Researcher: The surface in question is a largely helical patch on the transcriptional repressor SdpR from Pirellulaceae, possibly one domain of the protein, and the binder covering it is a 121-residue nanobody.

The target sequence is: MPPTSKSNDIFSAIAEPNRRGLVSLLARLGPMTVGAIVESTELSQPSVSKHLSVLFEVGVVSVDRQGKHRIYKLEAAKLKAVYDWSKSFESLWDHQLARIKTKAESRAFEARKNN

The starting nanobody, numbered sequentially rather than by an antibody scheme, is: QVQLVESGGGLVQAGGSLRLSCAASGFTFSRYAMAWYRQAPGKEREWVAAILKSGGEGRYADSVKGRFTISRDNAKNTVYLQMNSLKPEDTAVYYCNVLDFTGNINDNPYWGQGTQVTVSA

Structure prediction before any mutation:
């Protein structure tokens, strides 16, 4: 029976690139207010707030209130499900991961030459 | 025409200090959060420090907290990294860039040549 209320589907929550970006930002910079997050990105405050709400609903971020400010924090333990799922394919990856890395590096090099 | 020019690197003894500078042009510098990154031989480029658009207190990787200080001067389009109490492990080419929001720094097309920092024992 599938869940019918507040889904814990982390894969849906991080499918959107901006939400993955916010996760990475919080991992790197630590806990931040919405204002500080907006100062760190190209996103509008309504967009940041909407994305944080989605991440909050699945538990990837938590919020702590300090006076009238809301401080958002990454709950990195929730990301372990994504790691475990990806790792289950490890035996298939060894040579393909090396090929993917090489292709990405070649594309980045070509992009620099065109600028 | 985006250009990022790092300078100020050099050879120093462990425990020494260096101040790096990064001159930015070709974009509206004050509208971007900025960061320092570094790459040691055979390793991936890693984030070191970040500073928000307006400046203020920097954010740091755990390996450099308390030793490095990032700052910016929006009037000069320049980002700085003051590096104190340097260790051999800090040896790397140092790069500045906009703070990478996408989470994949290797896909960023705008890198300068970097500035070499070498810390001898």
């Amino acid at each position: 029976m599938p869940p019918t209320s507040k889904s814990n589907d982390i894969f849906s929550a991080i499918a959107e690139p901006n939400r993955r970006g916010l996760v990475s930002l919080l991992a790197r910079l630590g806990p931040m207010t919405v204002g500080a997050i907006v100062e760190s990105t190209e996103l509008s405050q309504p967009s940041v707030s909407k994305h944080l709400s989605v991440l909050f609903e699945v538990g990837v971020v938590s919020v702590d209130r300090q006076g009238k400010h809301r401080i958002y924090k990454l709950e990195a333990a929730k990301l372990k499900a994504v790691y475990d799922w990806s790792k289950s394919f490890e035996s298939l990856w060894d040579h393909q991961l090396a090929r993917i890395k090489t292709k990405a590096e070649s594309r980045a090099f070509e992009a620099r030459k065109n600028n | 025409q985006v250009q990022l020019v790092e300078s100020g690197g050099g050879l120093v003894q462990a425990g020494g200090s260096l101040r790096l500078s990064c001159a930015a042009s070709g974009f509206t510098f004050s509208r971007y959060a900025m960061a320092w990154y570094r790459q040691a031989p055979g390793k991936e480029r890693e984030w070191v420090a970040a500073i928000l658009k307006s400046g203020g207190e920097g954010r740091y990787a755990d390996s450099v907290k308390g030793r490095f200080t990032i700052s910016r001067d929006n009037a000069k389009n320049t980002v700085y990294l003051q590096m104190n109490s340097l260790k051999p492990e800090d040896t790397a080419v140092y790069y500045c860039n906009v703070l990478d929001f996408t989470g994949n720094i290797n896909d960023n097309p705008y890198w300068g040549q970097g500035t070499q920092v070498t810390v001898s024992a």

Modeller: All structures and binding effects here are inferred by computation, not observed. The target presents two helical stretches, around Gly21 to Leu29 and Ala36 to Ser40, with adjoining loops. The nanobody's framework Trp47 rests on target Arg28 and Leu29, CDR2 meets the Glu39 region, and CDR3 reaches Gly21 and Leu22. Each variant is compared with the parent sequence, meaning the best design so far.

Researcher: Would one expect the nanobody with Ala33→Leu, Arg59→Met and Pro109→Gln to bind less well than the parent sequence?

Modeller: Yes, far weaker binding is expected, and no reliable pose emerges. In the parent sequence, Ala33 in CDR1 sits against target Ser40, where leucine may be too bulky. Arg59 in CDR2 hydrogen-bonds to the target's Leu29 backbone, which methionine's side chain cannot do. Pro109 has no lasting contact.

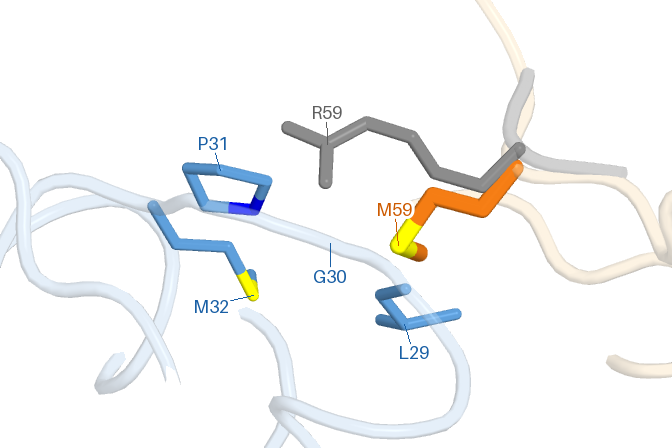
Arg59→Met, overlaid on the parent pose near target Leu29 and Met32, with the old side chain gray, the new one orange and target residues blue. Throughout, dashed lines are the polar contacts of just the one model drawn; the text follows the consensus of the predictions, so the two can differ.

Researcher: Do Phe101→Val, Asn106→Leu and Tyr110→Phe, all in CDR3, disrupt the predicted association?

Modeller: Yes, it is predicted to weaken, and the binder's placement becomes uncertain. Only Phe101 has steady contacts to lose, with target Asn18, Gly21, Leu22, Thr41 and Leu43. Valine may be too short to reach them.

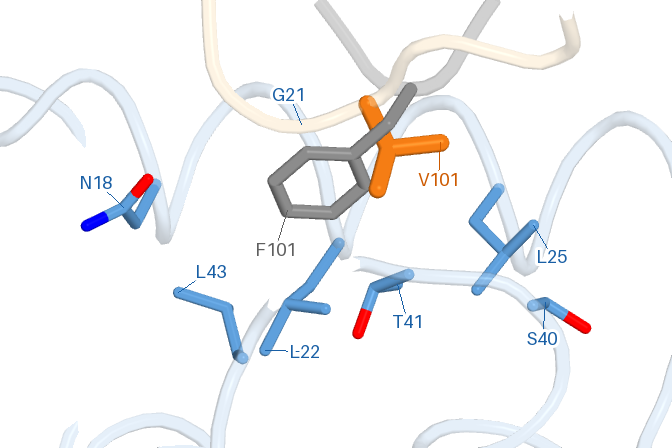
Phe101→Val near target Gly21, Leu22, Thr41 and Leu43.

Researcher: Do Ala50→Thr, Leu99→Ile and Phe101→Val enhance modelled binding?

Modeller: No, they reduce it greatly, leaving no dependable pose. Binder Ala50 grazes target Leu29, and Leu99 grazes Leu25, Leu29 and Ser40. Branching close to the backbone might crowd these spots, though Val101 is again a suspect.

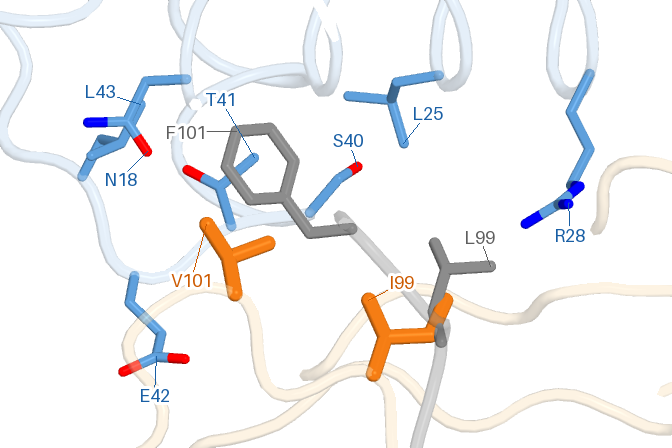
Phe101→Val and Leu99→Ile, overlaid on the parent pose near target Leu25, Ser40 and Thr41.

Researcher: Would one anticipate weaker binding with Phe101→Met and Tyr110→Phe?

Modeller: No, one would anticipate better binding, and this becomes the parent sequence. Met101 keeps target Gly21 and Thr41, gives up Asn18, Leu22 and Leu43, and adds Leu25. Its flexible nonpolar chain may fit the helix better than a rigid ring. Position 110 stays off the interface, so methionine is the likelier cause, though it is not tested alone.

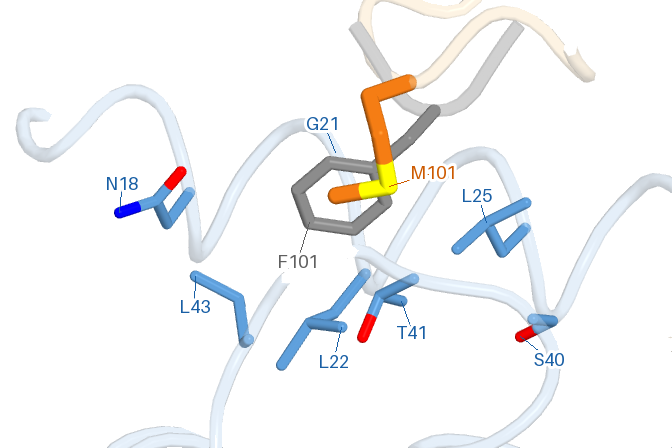
Phe101→Met near target Gly21, Leu25 and Thr41.

Researcher: Do Leu52→Phe and Asp100→Leu disrupt association in the model?

Modeller: No, they promote it there, and both carry forward. Phe52 in CDR2 retains target Ala36, Glu39 and Ser40 and adds Met32, a good partner for a ring, while binder Arg59 loses it. Position 100 trades a salt bridge with target Arg28 for a hydrogen bond through its own backbone, and binder Leu99 settles against Ser40. That salt bridge appears dispensable.

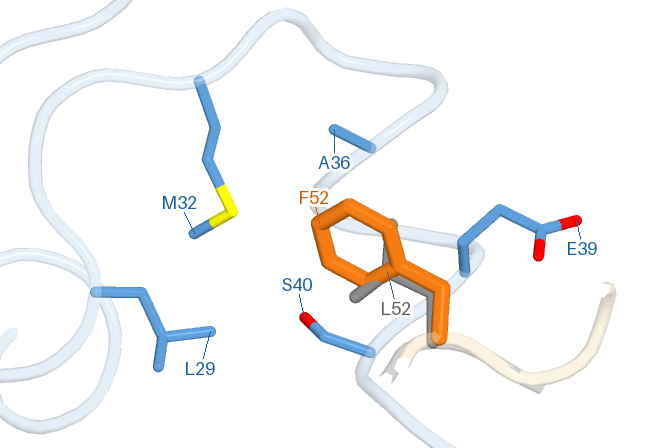
Leu52→Phe near target Met32, Ala36, Glu39 and Ser40.

Researcher: Are Leu100→Val and Thr102→Gln predicted to enhance binding?

Modeller: No, they are predicted to reduce it. Val100 preserves the backbone bond to target Arg28. Thr102 only brushes Ser24 and Arg28, whereas Gln102 reaches Pro17 and Gly21 and hydrogen-bonds to the latter's backbone. Binder Leu99 loses Ser40, but the contacts do not clearly explain the decline.

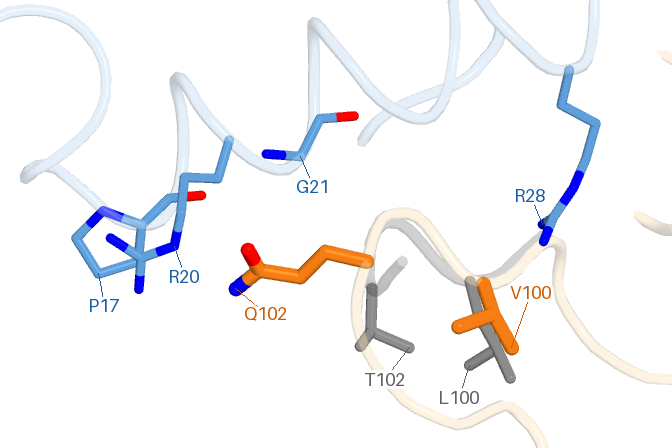
Thr102→Gln and Leu100→Val near target Pro17, Gly21 and Arg28.

Researcher: Should we expect poorer binding from Phe52→Leu with Met101→Phe?

Modeller: Yes, much poorer binding is expected. Leu52 lets go of target Met32. Phe101 keeps methionine's current partners, Gly21, Leu22 and Leu25, and adds Asn18, Thr41 and Leu43. Touching more of the target does not guarantee a better fit.

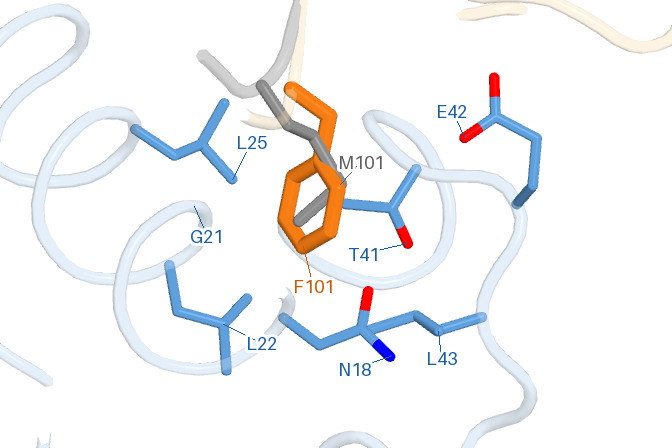
Met101→Phe near target Asn18, Leu22, Leu25 and Leu43.

Researcher: Do Leu100→Pro and Met101→Phe disrupt the computed association?

Modeller: Yes, severely, with no trustworthy pose computed. Leu100 bonds to target Arg28 through its backbone, and proline lacks an amide hydrogen and restricts backbone shape. It could distort CDR3 just where the ring replaces methionine against target Gly21, Leu22 and Leu25.

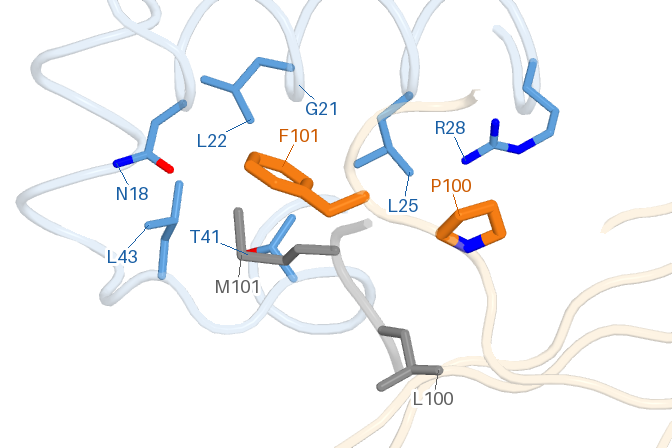
Met101→Phe and Leu100→Pro near target Gly21, Leu25 and Arg28.

Researcher: Do Lys53→Arg and Leu99→Asn improve predicted binding?

Modeller: No, it falls sharply, and no pose is convincing. Lys53 in CDR2 hydrogen-bonds to the backbone of target Val38, Glu39 and Thr41, at the end of a helix. Arginine keeps the charge, but its broad tip may not fit. Asn99 meanwhile puts a polar group where leucine lies against target Leu25 and Ser40.

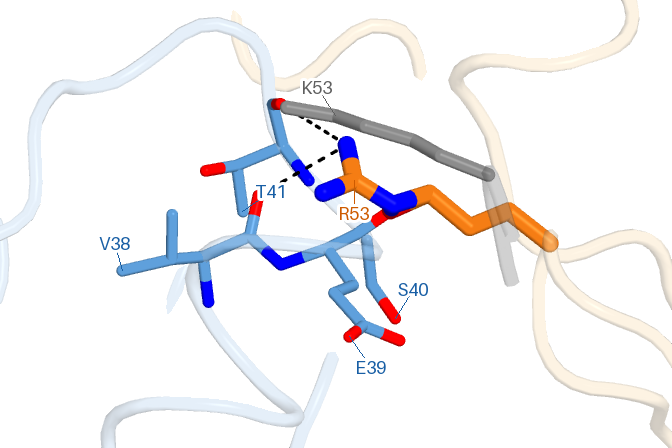
Lys53→Arg near target Val38, Glu39 and Thr41.

Researcher: Would one anticipate a loss of binding with Met101→Phe and Ile105→Val?

Modeller: Yes, a large loss is anticipated. The binder shifts, and Phe101 exchanges target Leu25 for Asn18, Thr41 and Leu43, adding a backbone bond to Arg28. Val105 loses isoleucine's faint touch on Arg28. Every return to Phe101 so far fares badly, suggesting a preference for methionine.

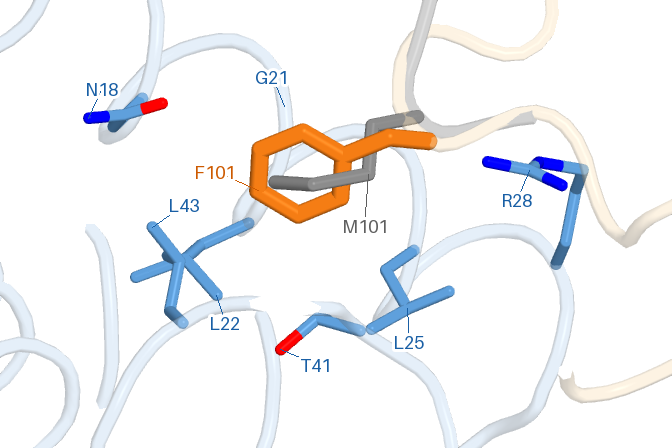
Met101→Phe near target Leu22, Leu25, Arg28 and Leu43.

Researcher: Are Tyr32→Pro and Leu99→Phe predicted to disrupt association?

Modeller: Yes, the predicted disruption is large. Pro32 in CDR1 loses tyrosine's contact with target Glu42. Phe99 keeps Leu25 but swaps Ser40 for Arg28 and Leu29. The binder moves, and despite new contacts elsewhere, its Trp47 and Arg59 both come off target Leu29. The larger ring may be prying that side away.

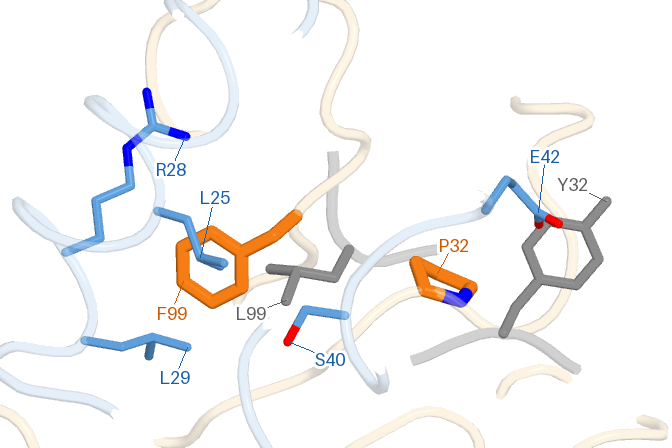
Leu99→Phe and Tyr32→Pro near target Leu25, Leu29 and Glu42.

Researcher: Do Phe52→Leu and Met101→Leu enhance binding in the model?

Modeller: No, modelled binding drops steeply. Leu52 again gives up target Met32, Leu101 trades Leu22 for Thr41, and binder Leu99 leaves Ser40. Branched leucine may be a poor stand-in for methionine, but the change at 52 could equally be responsible.

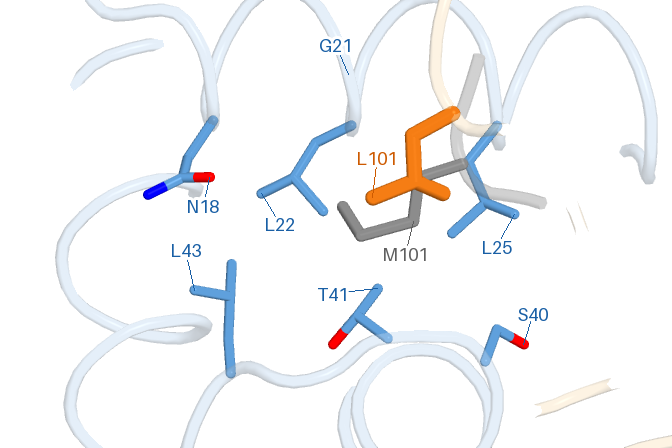
Met101→Leu near target Gly21, Leu22, Leu25 and Thr41.

Researcher: Would one expect the Tyr32→Phe, Arg59→Leu and Leu99→Gln variant to bind less well?

Modeller: Yes, it is expected to bind far less well, and its position is unresolved. Phe32 drops a hydroxyl near target Glu42, Leu59 cannot make arginine's hydrogen bond to the Leu29 backbone, and Gln99 brings polarity beside Leu25. Any could contribute.

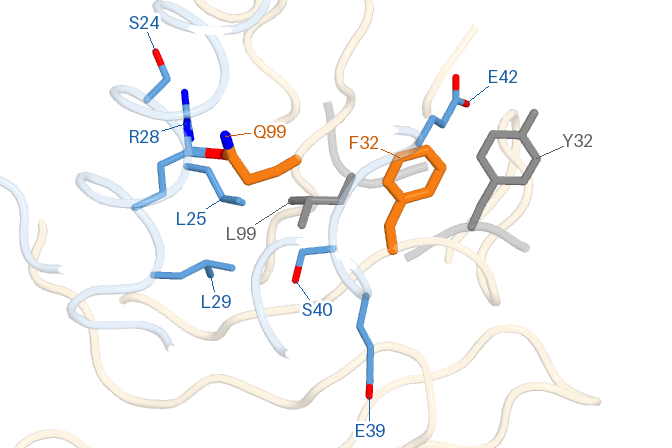
Leu99→Gln and Tyr32→Phe near target Leu25, Ser40 and Glu42.

Researcher: Do Ala33→Ile and Thr102→Ile disrupt the modelled association?

Modeller: Yes, modelled association suffers badly, with no credible pose. Thr102 lies at the edge of the interface, by target Ser24 and Arg28, while Ala33 is against Ser40. Both variants that enlarge position 33 lose their pose, hinting at little room there.

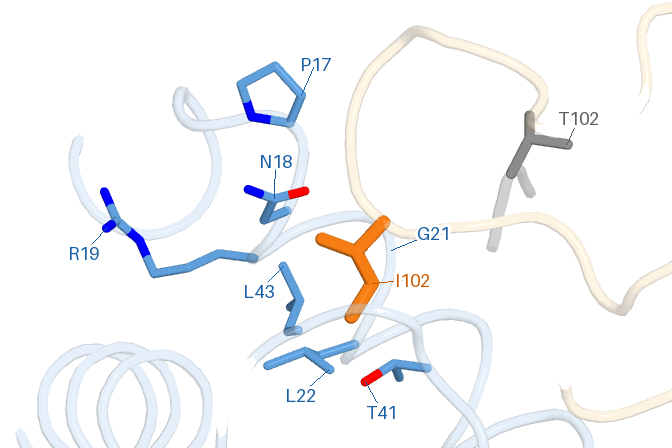
Thr102→Ile, overlaid on the parent pose near target Pro17, Asn18 and Gly21.

Researcher: Do Tyr32→Lys, Phe52→Asn and Gly103→Ala enhance predicted binding?

Modeller: Yes, it improves, and all three enter the parent sequence. Lys32 keeps contact with target Glu42 and adds a salt bridge, while the Ala103 backbone gains a hydrogen bond to Ser24. Asn52 touches only Glu39, and binder Arg59 regains Met32. Binder Ser54 loses its bonds to Glu39, and Leu99 leaves Ser40. The new polar links plausibly outweigh those losses.

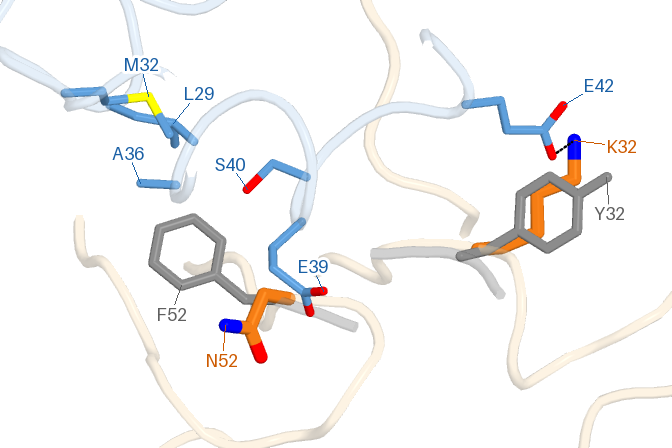
Phe52→Asn and Tyr32→Lys near target Met32, Glu39 and Glu42.

Researcher: Would one anticipate weaker binding with Asn52→Phe and Phe110→Tyr?

Modeller: No, comparable binding is anticipated, and the parent sequence stays. Phe52 recovers target Met32, Ala36 and Ser40, binder Ser54 bonds to Glu39 again, and Leu99 meets Leu29, but Arg59 cedes Met32. Position 110 still makes no steady contact. This suggests the preceding gain comes mainly from Lys32, Ala103 or both.

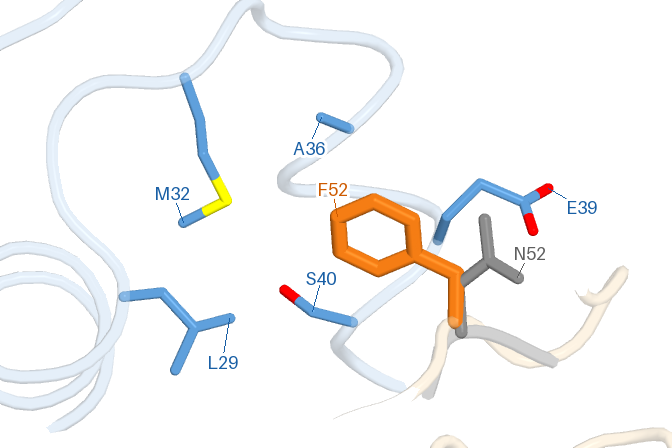
Asn52→Phe near target Met32, Ala36, Glu39 and Ser40.

Researcher: Do Arg59→Leu and Leu99→Asn disrupt the predicted association?

Modeller: Yes, a major disruption is predicted, without a reliable pose. Arg59 now hydrogen-bonds to the backbone of target Leu29 and Pro31 and lies against Leu29 and Met32. Leucine cannot supply those bonds, and Asn99 is a poor chemical match for target Leu25.

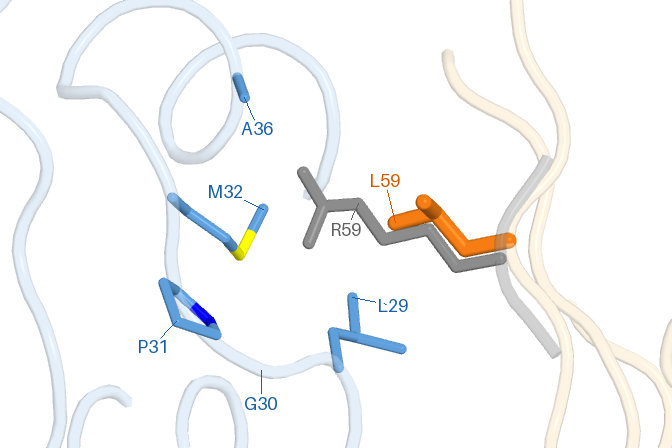
Arg59→Leu near target Leu29, Pro31 and Met32.

Researcher: Do Thr102→Leu and Asn108→Asp strengthen computed binding?

Modeller: No, it weakens. Position 102 loses its backbone bond to target Arg28, and 108 stays out of contact. The pose shifts: binder Leu100 also loses its Arg28 bond, and Met101 leaves Gly21 and Leu22. New contacts from binder Tyr37, Ser54 and Leu100 apparently do not compensate for the displaced CDR3.

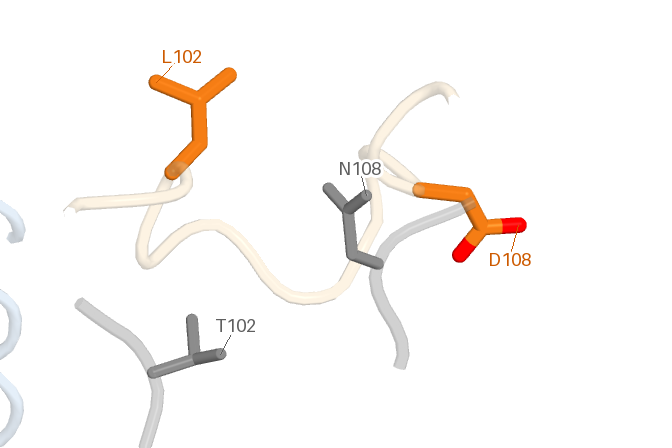
Thr102→Leu and Asn108→Asp, with the old binder overlaid on the new pose and no target residue near enough to draw.

Researcher: Would one expect Arg59→Lys and Leu100→Gly to weaken binding?

Modeller: Yes, weaker binding is expected. Lys59 still touches target Leu29 but loses Met32 and both backbone hydrogen bonds, so positive charge alone seems insufficient. Gly100 merely skims target Arg28, and binder Met101 loses Leu25, perhaps because glycine loosens the loop.

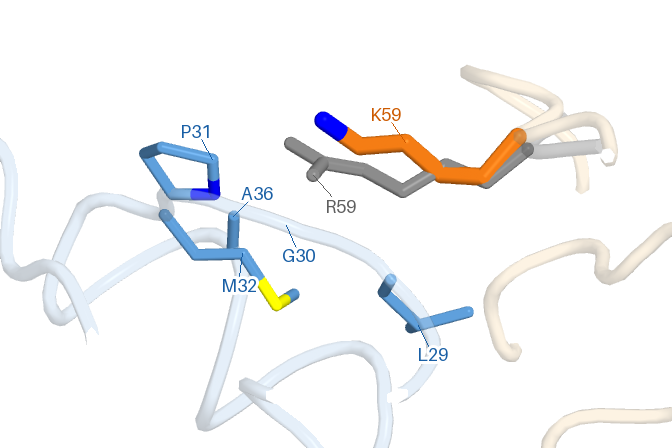
Arg59→Lys near target Leu29, Pro31 and Met32.

Researcher: Which design comes out best overall?

Modeller: The one carrying Tyr32→Lys, Leu52→Asn, Asp100→Leu, Phe101→Met, Gly103→Ala and Tyr110→Phe. It is predicted to bind far better than the starting nanobody, with a confidently modelled interface.

Its sequence is: QVQLVESGGGLVQAGGSLRLSCAASGFTFSRKAMAWYRQAPGKEREWVAAINKSGGEGRYADSVKGRFTISRDNAKNTVYLQMNSLKPEDTAVYYCNVLLMTANINDNPFWGQGTQVTVSA

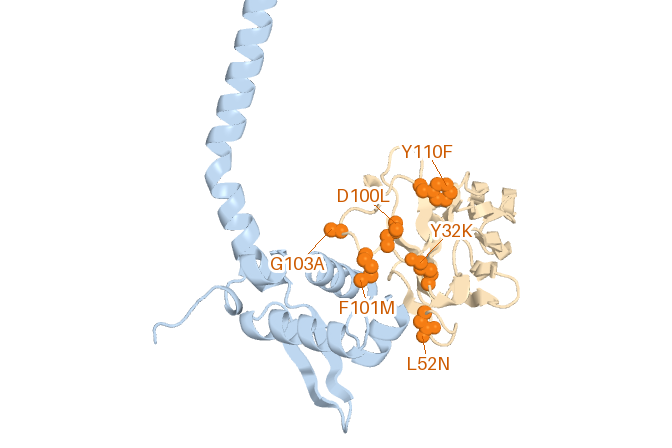
The final complex, with the target pale blue, the binder pale orange and side chains that differ from the start as orange spheres.

Researcher: What does this target want from a binder?

Modeller: The predictions favor nonpolar side chains of moderate size against its first helical stretch: binder Met101 on Gly21, Leu22 and Leu25, and Leu99 on Leu25. The CDR3 backbone at 100, 102 and 103 hydrogen-bonds to target Arg28 and Ser24, while framework Trp47 covers Arg28 and Leu29.

Around that core, they favor binder Arg59 and Lys53 bonding to the target's backbone, Lys32 pairing with target Glu42, and a small Ala33 against Ser40. Position 52 appears to accept either asparagine or phenylalanine.

They argue against bulk at 33, replacing Arg59, polar or aromatic residues at 99, proline or glycine at 100, and trading Met101 for phenylalanine or leucine. Because every variant combines substitutions, each of these preferences remains an inference.